The target was a nucleotidyltransferase domain-containing protein from Bacillaceae.

Target sequence: MAEVHHREAILSKISNILRENLGDKQVTVYLFGSWAKGNIHTSSDIDIAIDHKNLPNGFLYRIRAAFEESTIPYQIDAIDLPNVDENFRNKVFREGIQWDVCKSESPLRTKH

Starting antibody Fv, numbered sequentially along each chain: VH: EVQLVESGGGLVQPGGSLRLSCAASGFTINDHPIHWVRQAPGKGLEWVASIVRDADLIYYADSVKGRFTISADTSKNTAYLQMNSLRAEDTAVYYCARGNDSYGGYRSLHYWGQGTLVTVSS VL: DIQMTQSPSSLSASVGDRVTITCRASQSISKYLAWYQQKPGKAPKLLIYSYSNLASGVPSRFSGSRSGTDFTLTISSLQPEDFATYYCQQGLGFRFTFGQGTKVEIK

Folding the sequences together gives this model.
């Protein structure tokens, strides 16, 4: 119960940072890797993929900087999904949890 | 092909000023991190400053903060390092460098220019 | 700032030797360590990023490993063209720091 609450609190902080830095931009965000699978005990990094069509290439660096400057005690890898190889992109689509940051909900709770 | 070419180095007296240029080709500098790294003669590498122009991100090493200004001109696809109040310890070859936007690669310096020498001597 | 302590400062080795260079971070830097090779009069060249991934065109005799905050560059069989100075670099944040360098001399 405390472990689930801690994970939800961290993801909520991440969601707030994403929303603050995305503004009105049209993007799709995925949580993937160990945090999406619930295997947090074996990984300190949080993997996020951002899919977009026509955003300035620099927007991702603003988000990355916001994570580095935050109080979140985990390293966050923000992946520019259009710029990875096809196999990696398909893995994220297959295994990732889509995240609606505009609704301020944890991606782990929106499945239902 | 990604290329970076530095220019503007030379001899300058202590307290003087100099502006270095980093002309980029093969990519648009406004949405990539551009870094300045310097190397004093016979010494190691020291990161100096970074800019991501379209992200409004600028970072400086403590040793140069307040004296150096990094900027970029997208119309010329060129980054600049304005160096003011120069000191003898600023004597170095100055490189500009760029990361790679692949997974994890933006945290390392994949592309480097040839360097430009700045000598601060009275 | 994060200090990177590199050792040894120099070494001499023969062609064919296994060479090991160590870099220690003053705090956790996760996987974000890079290794560079620099020959006299030339810009540095990226060898390894994220502690173990070879950059494009880098020979497989180069490898990297990690144990906690200790990072290692290994050259499995030293070649004449590997005479150079090697640097580690942490990339955790946007304020990079480099190790002091290791000069590798071929006997």
């Amino acid at each position: 119960m405390a472990e689930v609450h801690h994970r939800e609190a961290i993801l909520s902080k991440i969601s707030n940072i994403l929303r603050e830095n995305l503004g009105d931009k049209q993007v799709t965000v995925y949580l993937f890797g160990s945090w999406a699978k619930g295997n947090i005990h074996t990984s300190s990094d949080i993997d996020i993929a951002i899919d977009h069509k026509n955003l300035p290439n620099g927007f991702l660096y603003r988000i990355r900087a916001a994570f580095e400057e935050s109080t979140i005690p985990y390293q966050i890898d923000a992946i520019d999904l259009p710029n990875v190889d096809e196999n990696f992109r398909n893995k994220v689509f297959r295994e990732g949890i889509q995240w609606d940051v505009c609704k301020s909900e944890s991606p782990l709770r929106t499945k239902h | 092909e990604v290329q970076l070419v530095e220019s503007g180095g030379g001899l300058v007296q202590p307290g003087g000023s100099l502006r270095l240029s980093c002309a980029a080709s093969g990519f648009t500098i406004n949405d990539h991190p551009i870094h300045w790294v310097r190397q004093a003669p016979g010494k190691g590498l020291e990161w100096v400053a970074s800019i991501v122009r379209d992200a409004d991100l600028i970072y400086y090493a403590d040793s140069v903060k307040g004296r150096f200004t990094i900027s970029a001109d997208t119309s010329k696809n060129t980054a600049y390092l304005q160096m003011n109040s120069l000191r003898a310890e600023d004597t170095a070859v100055y490189y500009c460098a760029r990361g790679n936007d692949s997974y994890g690669g933006y945290r390392s310096l994949h592309y480097w220019g040839q360097g430009t020498l700045v000598t601060v001597s009275s | 700032d994060i200090q990177m302590t590199q050792s040894p400062s120099s070494l001499s080795a023969s062609v064919g030797d296994r060479v090991t260079i160590t870099c220690r971070a003053s705090q956790s830097i996760s996987k974000y360590l890079a290794w560079y090779q620099q020959k006299p009069g030339k810009a540095p060249k990226l060898l390894i990023y994220s502690y173990s991934n070879l950059a494009s065109g880098v020979p497989s005799r180069f490898s990297g490993s990690r144990s906690g905050t200790d990072f290692t560059l290994t050259i499995s069989s030293l070649q004449p063209e590997d005479f150079a100075t090697y640097y580690c670099q942490q990339g955790l944040g946007f304020r990079f720091t480099f190790g002091q360098g290791t000069k590798v001399e071929i006997k």

Every structure and effect described here was computed, and none was confirmed by experiment.

## Mutant 1

The first mutant combined VH Y106→D + VL Y32→I. VH Y106 had rested against target Y61 and R64, while VL Y32 hydrogen-bonded to target D77. The predicted effect was negative, and no reliable binding arrangement emerged. Losing either tyrosine could have been responsible.

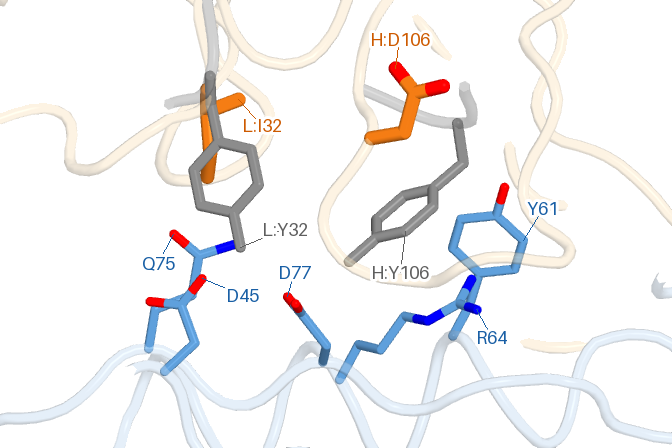
VH Y106→D + VL Y32→I with target D45, Y61, R64, Q75 and D77; old side chains are gray, new ones orange and target residues blue. The close-ups each come from a single predicted structure, whose polar contacts are dashed; a bond that most other predictions lack is treated as absent in the text.

## Mutant 2

VL G93→K replaced a CDR-L3 glycine that only grazed target E68. It was predicted to be tolerated, with no real gain, and was not kept. The lysine also just brushed E68, so the opposite charges apparently found no useful pairing.

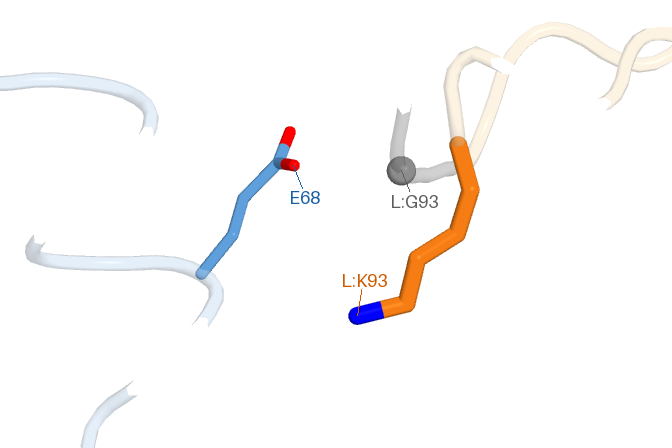
VL G93→K beside target E68.

## Mutant 3

In VH A55→Y + VL S30→R, the alanine had sat against target G58 and R62, and the serine had lightly touched target D45 and Q75. The calculation strongly disfavored the pair, and the placement became uncertain. Crowding by either larger side chain was plausible.

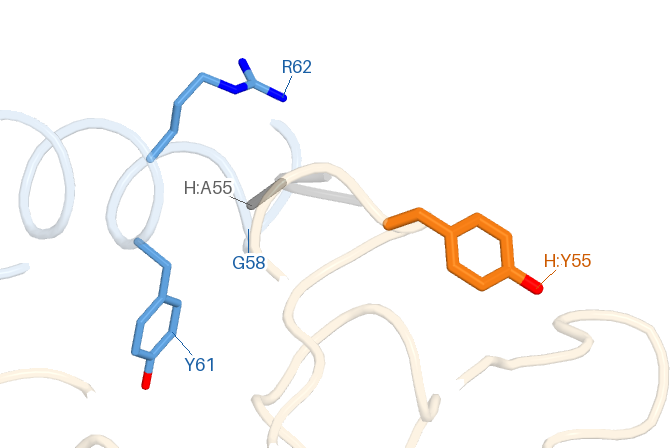
VH A55→Y near target G58, Y61 and R62, with the mutant superposed on the earlier pose.

## Mutant 4

Next came VH L57→F + VH D101→Y. The leucine had contacted target Y61 and A65. The aspartate had hydrogen-bonded to target Y61 and formed a salt bridge with target R64, though close to the like charge of target D80. This mutant was predicted to be severely damaging and gave no dependable pose. Extra bulk around Y61 or the lost charge might explain it.

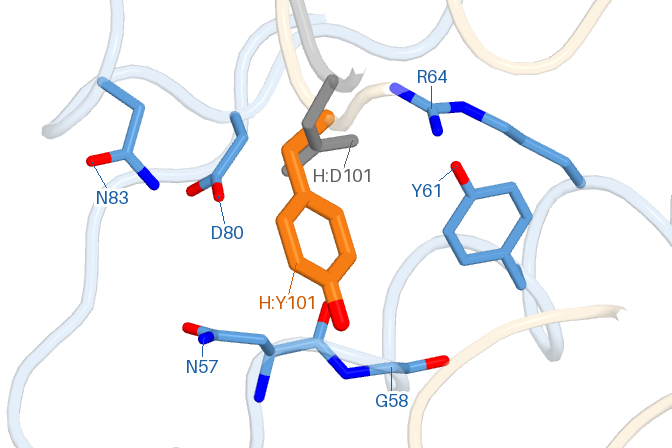
VH D101→Y with target N57, G58, Y61, R64, D80 and N83.

## Mutant 5

VH G104→Y + VL G93→K paired a CDR-H3 glycine that had no stable target contact with the glycine at the edge of target E68. The predicted effect was positive, and this became the best design so far. VH Y104 hydrogen-bonded to target D47 and lay against target D77 and I79, while VL K93 leaned on E68. VH R107 gained a salt bridge to D77, and VH D101 lost both its bridge to target R64 and its closeness to target D80. Since the lysine alone had been neutral, the tyrosine probably drove the gain by covering unused surface, though the two may have cooperated.

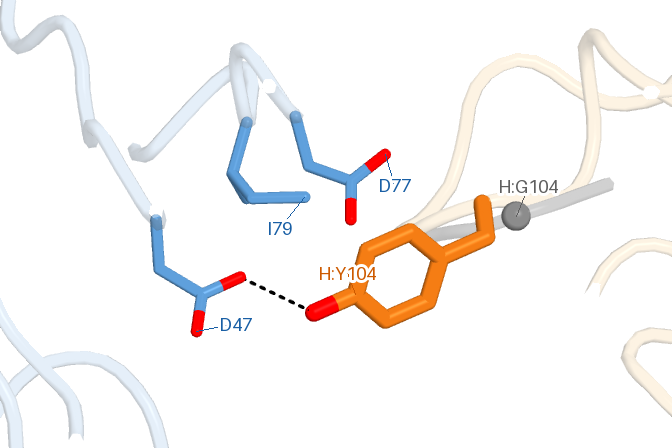
VH G104→Y with target D47, D77 and I79.

## Mutant 6

VL Y51→A removed a CDR-L2 ring that had no lasting contact with the target. The predicted effect was neutral, and the tyrosine stayed. Alanine made no steady contact either, consistent with a position outside the interface.

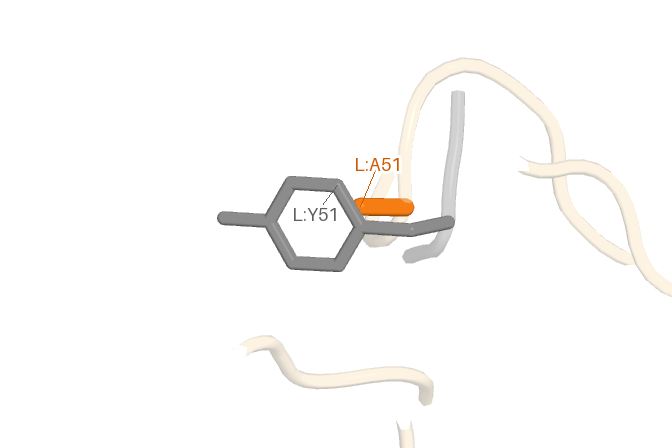
VL Y51→A, with no target residue close enough to draw.

## Mutant 7

VH G99→D put an acid at the base of CDR-H3, where glycine had not engaged the target. The calculation disfavored it. The aspartate hydrogen-bonded to target Y61, but VH S102 lost its bond to the target N83 backbone, and VH Y104 and R107 let go of target D77. In this setting, the new bond seemingly cost more along the loop than it returned.

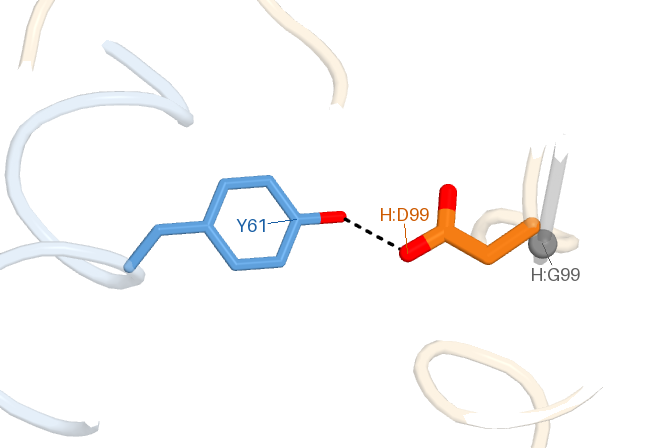
VH G99→D beside target Y61.

## Mutant 8

VH R107→P replaced the arginine that bridged to target D77. It was predicted to be highly damaging. Proline merely skimmed target R64, and VH S102 and Y103 lost hydrogen bonds to the backbone of target N83 and D85. The missing charge and a more constrained loop probably both contributed.

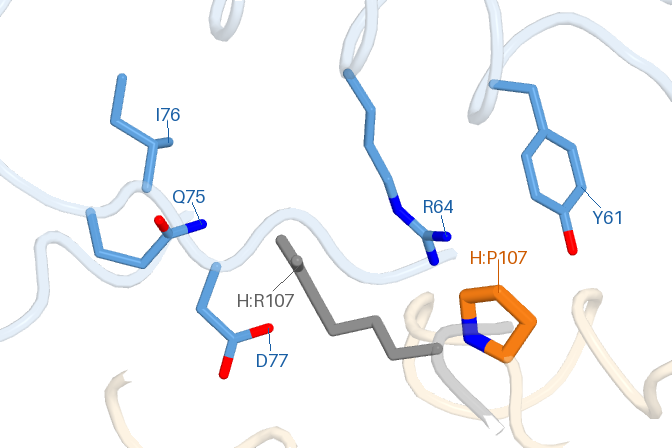
VH R107→P with target Y61, R64, Q75, I76 and D77.

## Mutant 9

VH A55→G deleted the methyl group that nestled against target G58 and R62. The predicted effect was negative. Glycine held no steady contact, and VH L57 slipped off target Y61, although VL K31 gained a salt bridge to target D47. The methyl likely helped seat CDR-H2 against the helix.

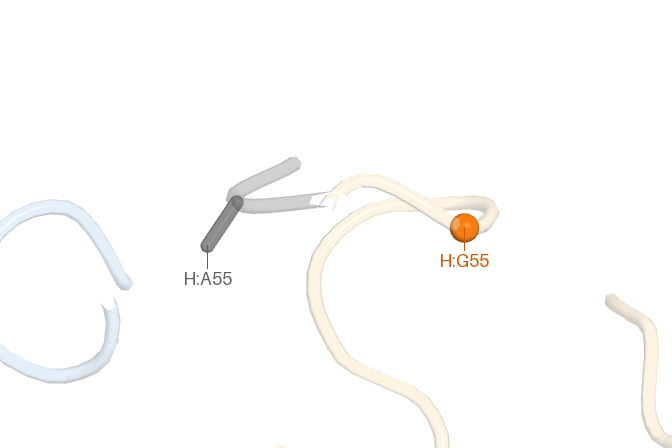
VH A55→G, with the old binder superposed on the new pose and no target residue close enough to draw.

## Mutant 10

VH P33→D + VH R107→L changed a proline resting on target Y61 and the arginine paired with target D77. The pair was heavily disfavored by the calculation, and no trustworthy pose remained. Removing the arginine again was a likely cause, but an acid against the Y61 ring could also have hurt.

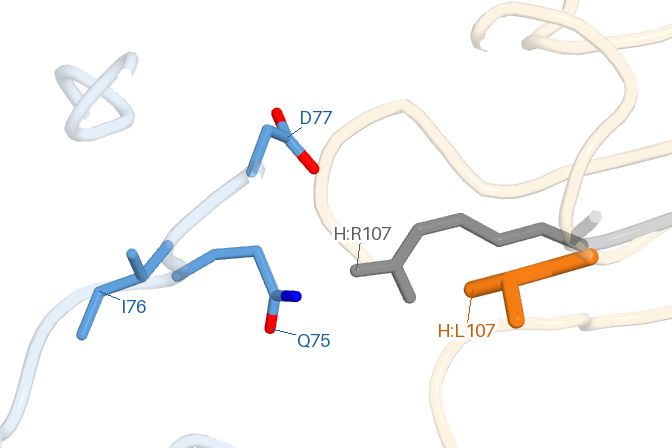
VH R107→L near target Q75, I76 and D77, with the mutant superposed on the earlier pose.

## Mutant 11

VH Y106→R altered, this time alone, the tyrosine lying against target Y61 and R64. The predicted effect was strongly negative, and the antibody could not be placed with confidence. Arginine may have been repelled by R64, but the mutant carrying aspartate here had also suffered, so loss of the ring was the simpler explanation.

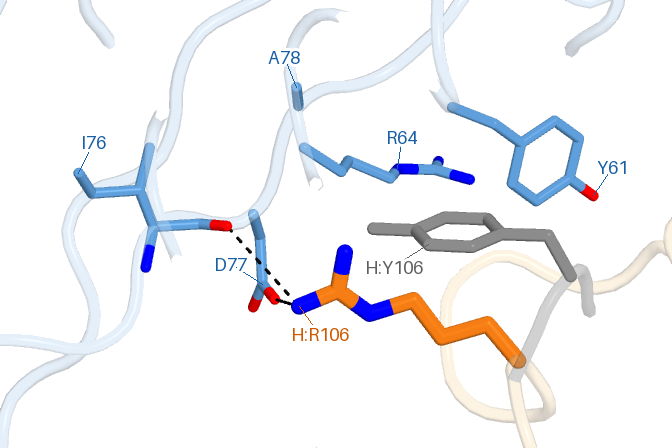
VH Y106→R with target Y61, R64, I76, D77 and A78.

## Mutant 12

VH D101→G removed a side chain that still hydrogen-bonded to target Y61. This was predicted to be damaging. The glycine backbone bonded to target Y61 and R64, but VH R107 switched from target D77 to E68, and VL Y32 and K93 lost their packing against those respective acids. A more flexible CDR-H3 may have unsettled its neighbors.

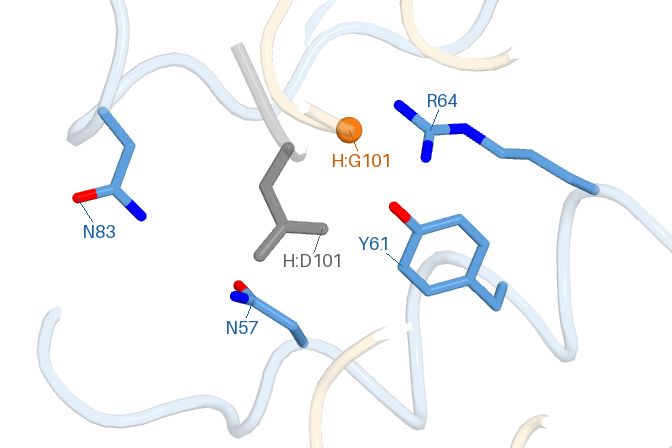
VH D101→G with target N57, Y61, R64 and N83.

## Mutant 13

VH P33→M exchanged the CDR-H1 proline touching target Y61 for a longer nonpolar residue. The calculation favored it, making it the best design so far. Methionine kept the Y61 contact, VH D54 reached target N57, and VH R107 added a salt bridge to target E68, while some other contacts were lost or rearranged. The pliable side chain may have fitted the ring better, although the contacts alone did not establish why.

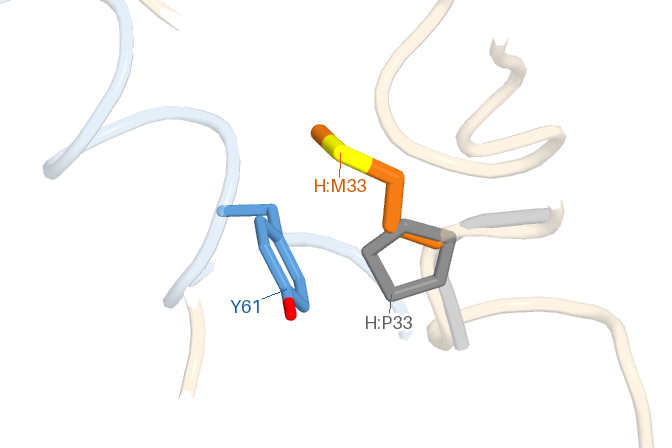
VH P33→M beside target Y61.

## Mutant 14

VH Y103→L replaced a ring that lay against target V84, D85 and F88 and hydrogen-bonded to D85. The substitution was predicted to be tolerated, without benefit, and was not carried forward. Leucine contacted target I79, V84 and F88 and gave up the D85 bonds. Nonpolar coverage of this patch thus seemed to matter more than the hydroxyl.

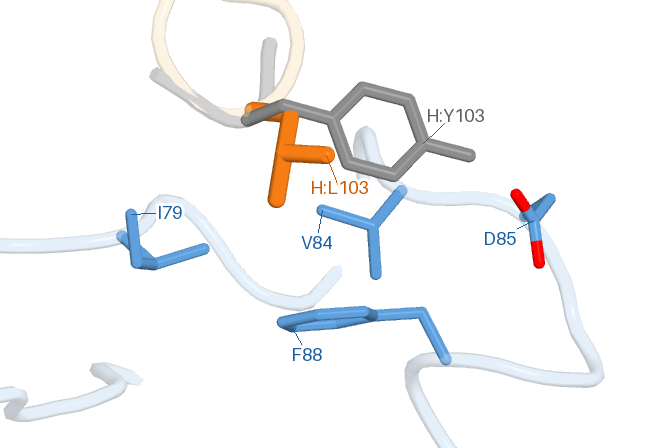
VH Y103→L with target I79, V84, D85 and F88.

## Mutant 15

VH G99→D returned, now alongside VH M33; the glycine still had no stable target contact. This time it was predicted to be advantageous, and it was kept. The aspartate again hydrogen-bonded to target Y61, but the pose shifted. VH M33 gained a backbone hydrogen bond with Y61, and VH S102 settled against that ring and formed a backbone bond with target R64. Meanwhile VH D54 and A55 gave up contacts with target N57, G58 and R62. Only VH P33→M distinguished this mutant from mutant 7, so replacing the proline probably permitted an arrangement in which the aspartate paid off.

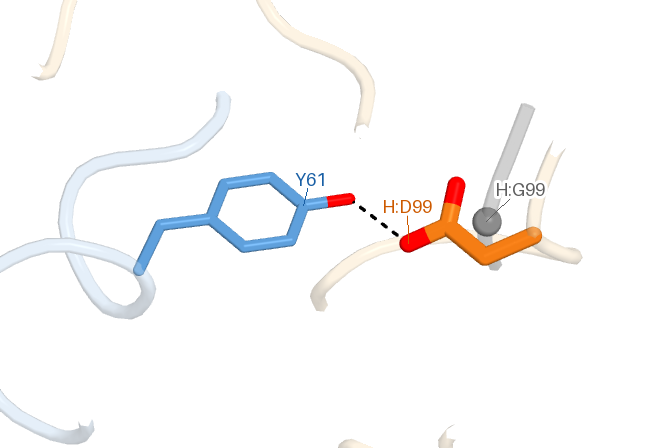
VH G99→D in the VH M33 background, beside target Y61.

## The best design and the target's preferences

The best design overall carried VH P33→M + VH G99→D + VH G104→Y + VL G93→K. The calculation favored it by a wide margin over the start, with a confidently predicted interface.

Final sequence: VH: EVQLVESGGGLVQPGGSLRLSCAASGFTINDHMIHWVRQAPGKGLEWVASIVRDADLIYYADSVKGRFTISADTSKNTAYLQMNSLRAEDTAVYYCARDNDSYYGYRSLHYWGQGTLVTVSS VL: DIQMTQSPSSLSASVGDRVTITCRASQSISKYLAWYQQKPGKAPKLLIYSYSNLASGVPSRFSGSRSGTDFTLTISSLQPEDFATYYCQQGLKFRFTFGQGTKVEIK

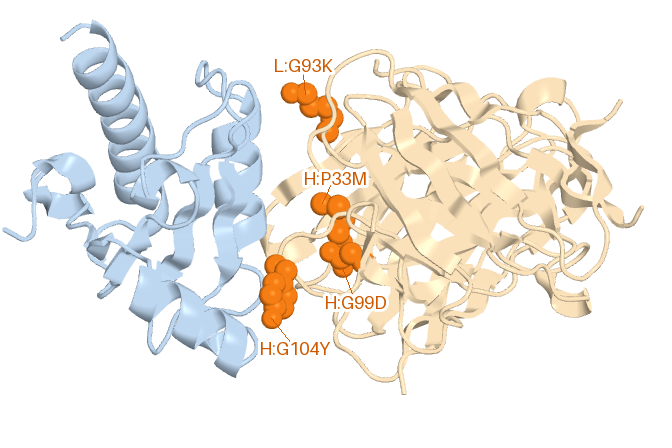
The final complex, with the target pale blue, the binder pale orange and side chains differing from the start as orange spheres.

The predictions favored a binder built around target Y61, with nonpolar VH M33, V52 and L57 and small VH S102 against it. VH D99 supplied a hydrogen bond there, but helped only once methionine was present.

Target V84 and F88 suited a large hydrophobic side chain. After the pose shifted, VH Y104 covered them and bonded to target D85, while VH Y103 lay along target D80 and N83. The target's acids favored basic or hydrogen-bonding partners: VH R107 at E68, and VL K31 and Y32 at D77. VL F94 added aromatic packing across target R64, A65 and E68.

The predictions argued against removing VH R107, putting a charge in place of VH Y106, or trimming VH A55 or D101 to glycine, although these were tested before the pose shifted. Bulky residues at VH 55, 57 and 101 were disfavored only in pairs of substitutions, so they remained suspects rather than established liabilities.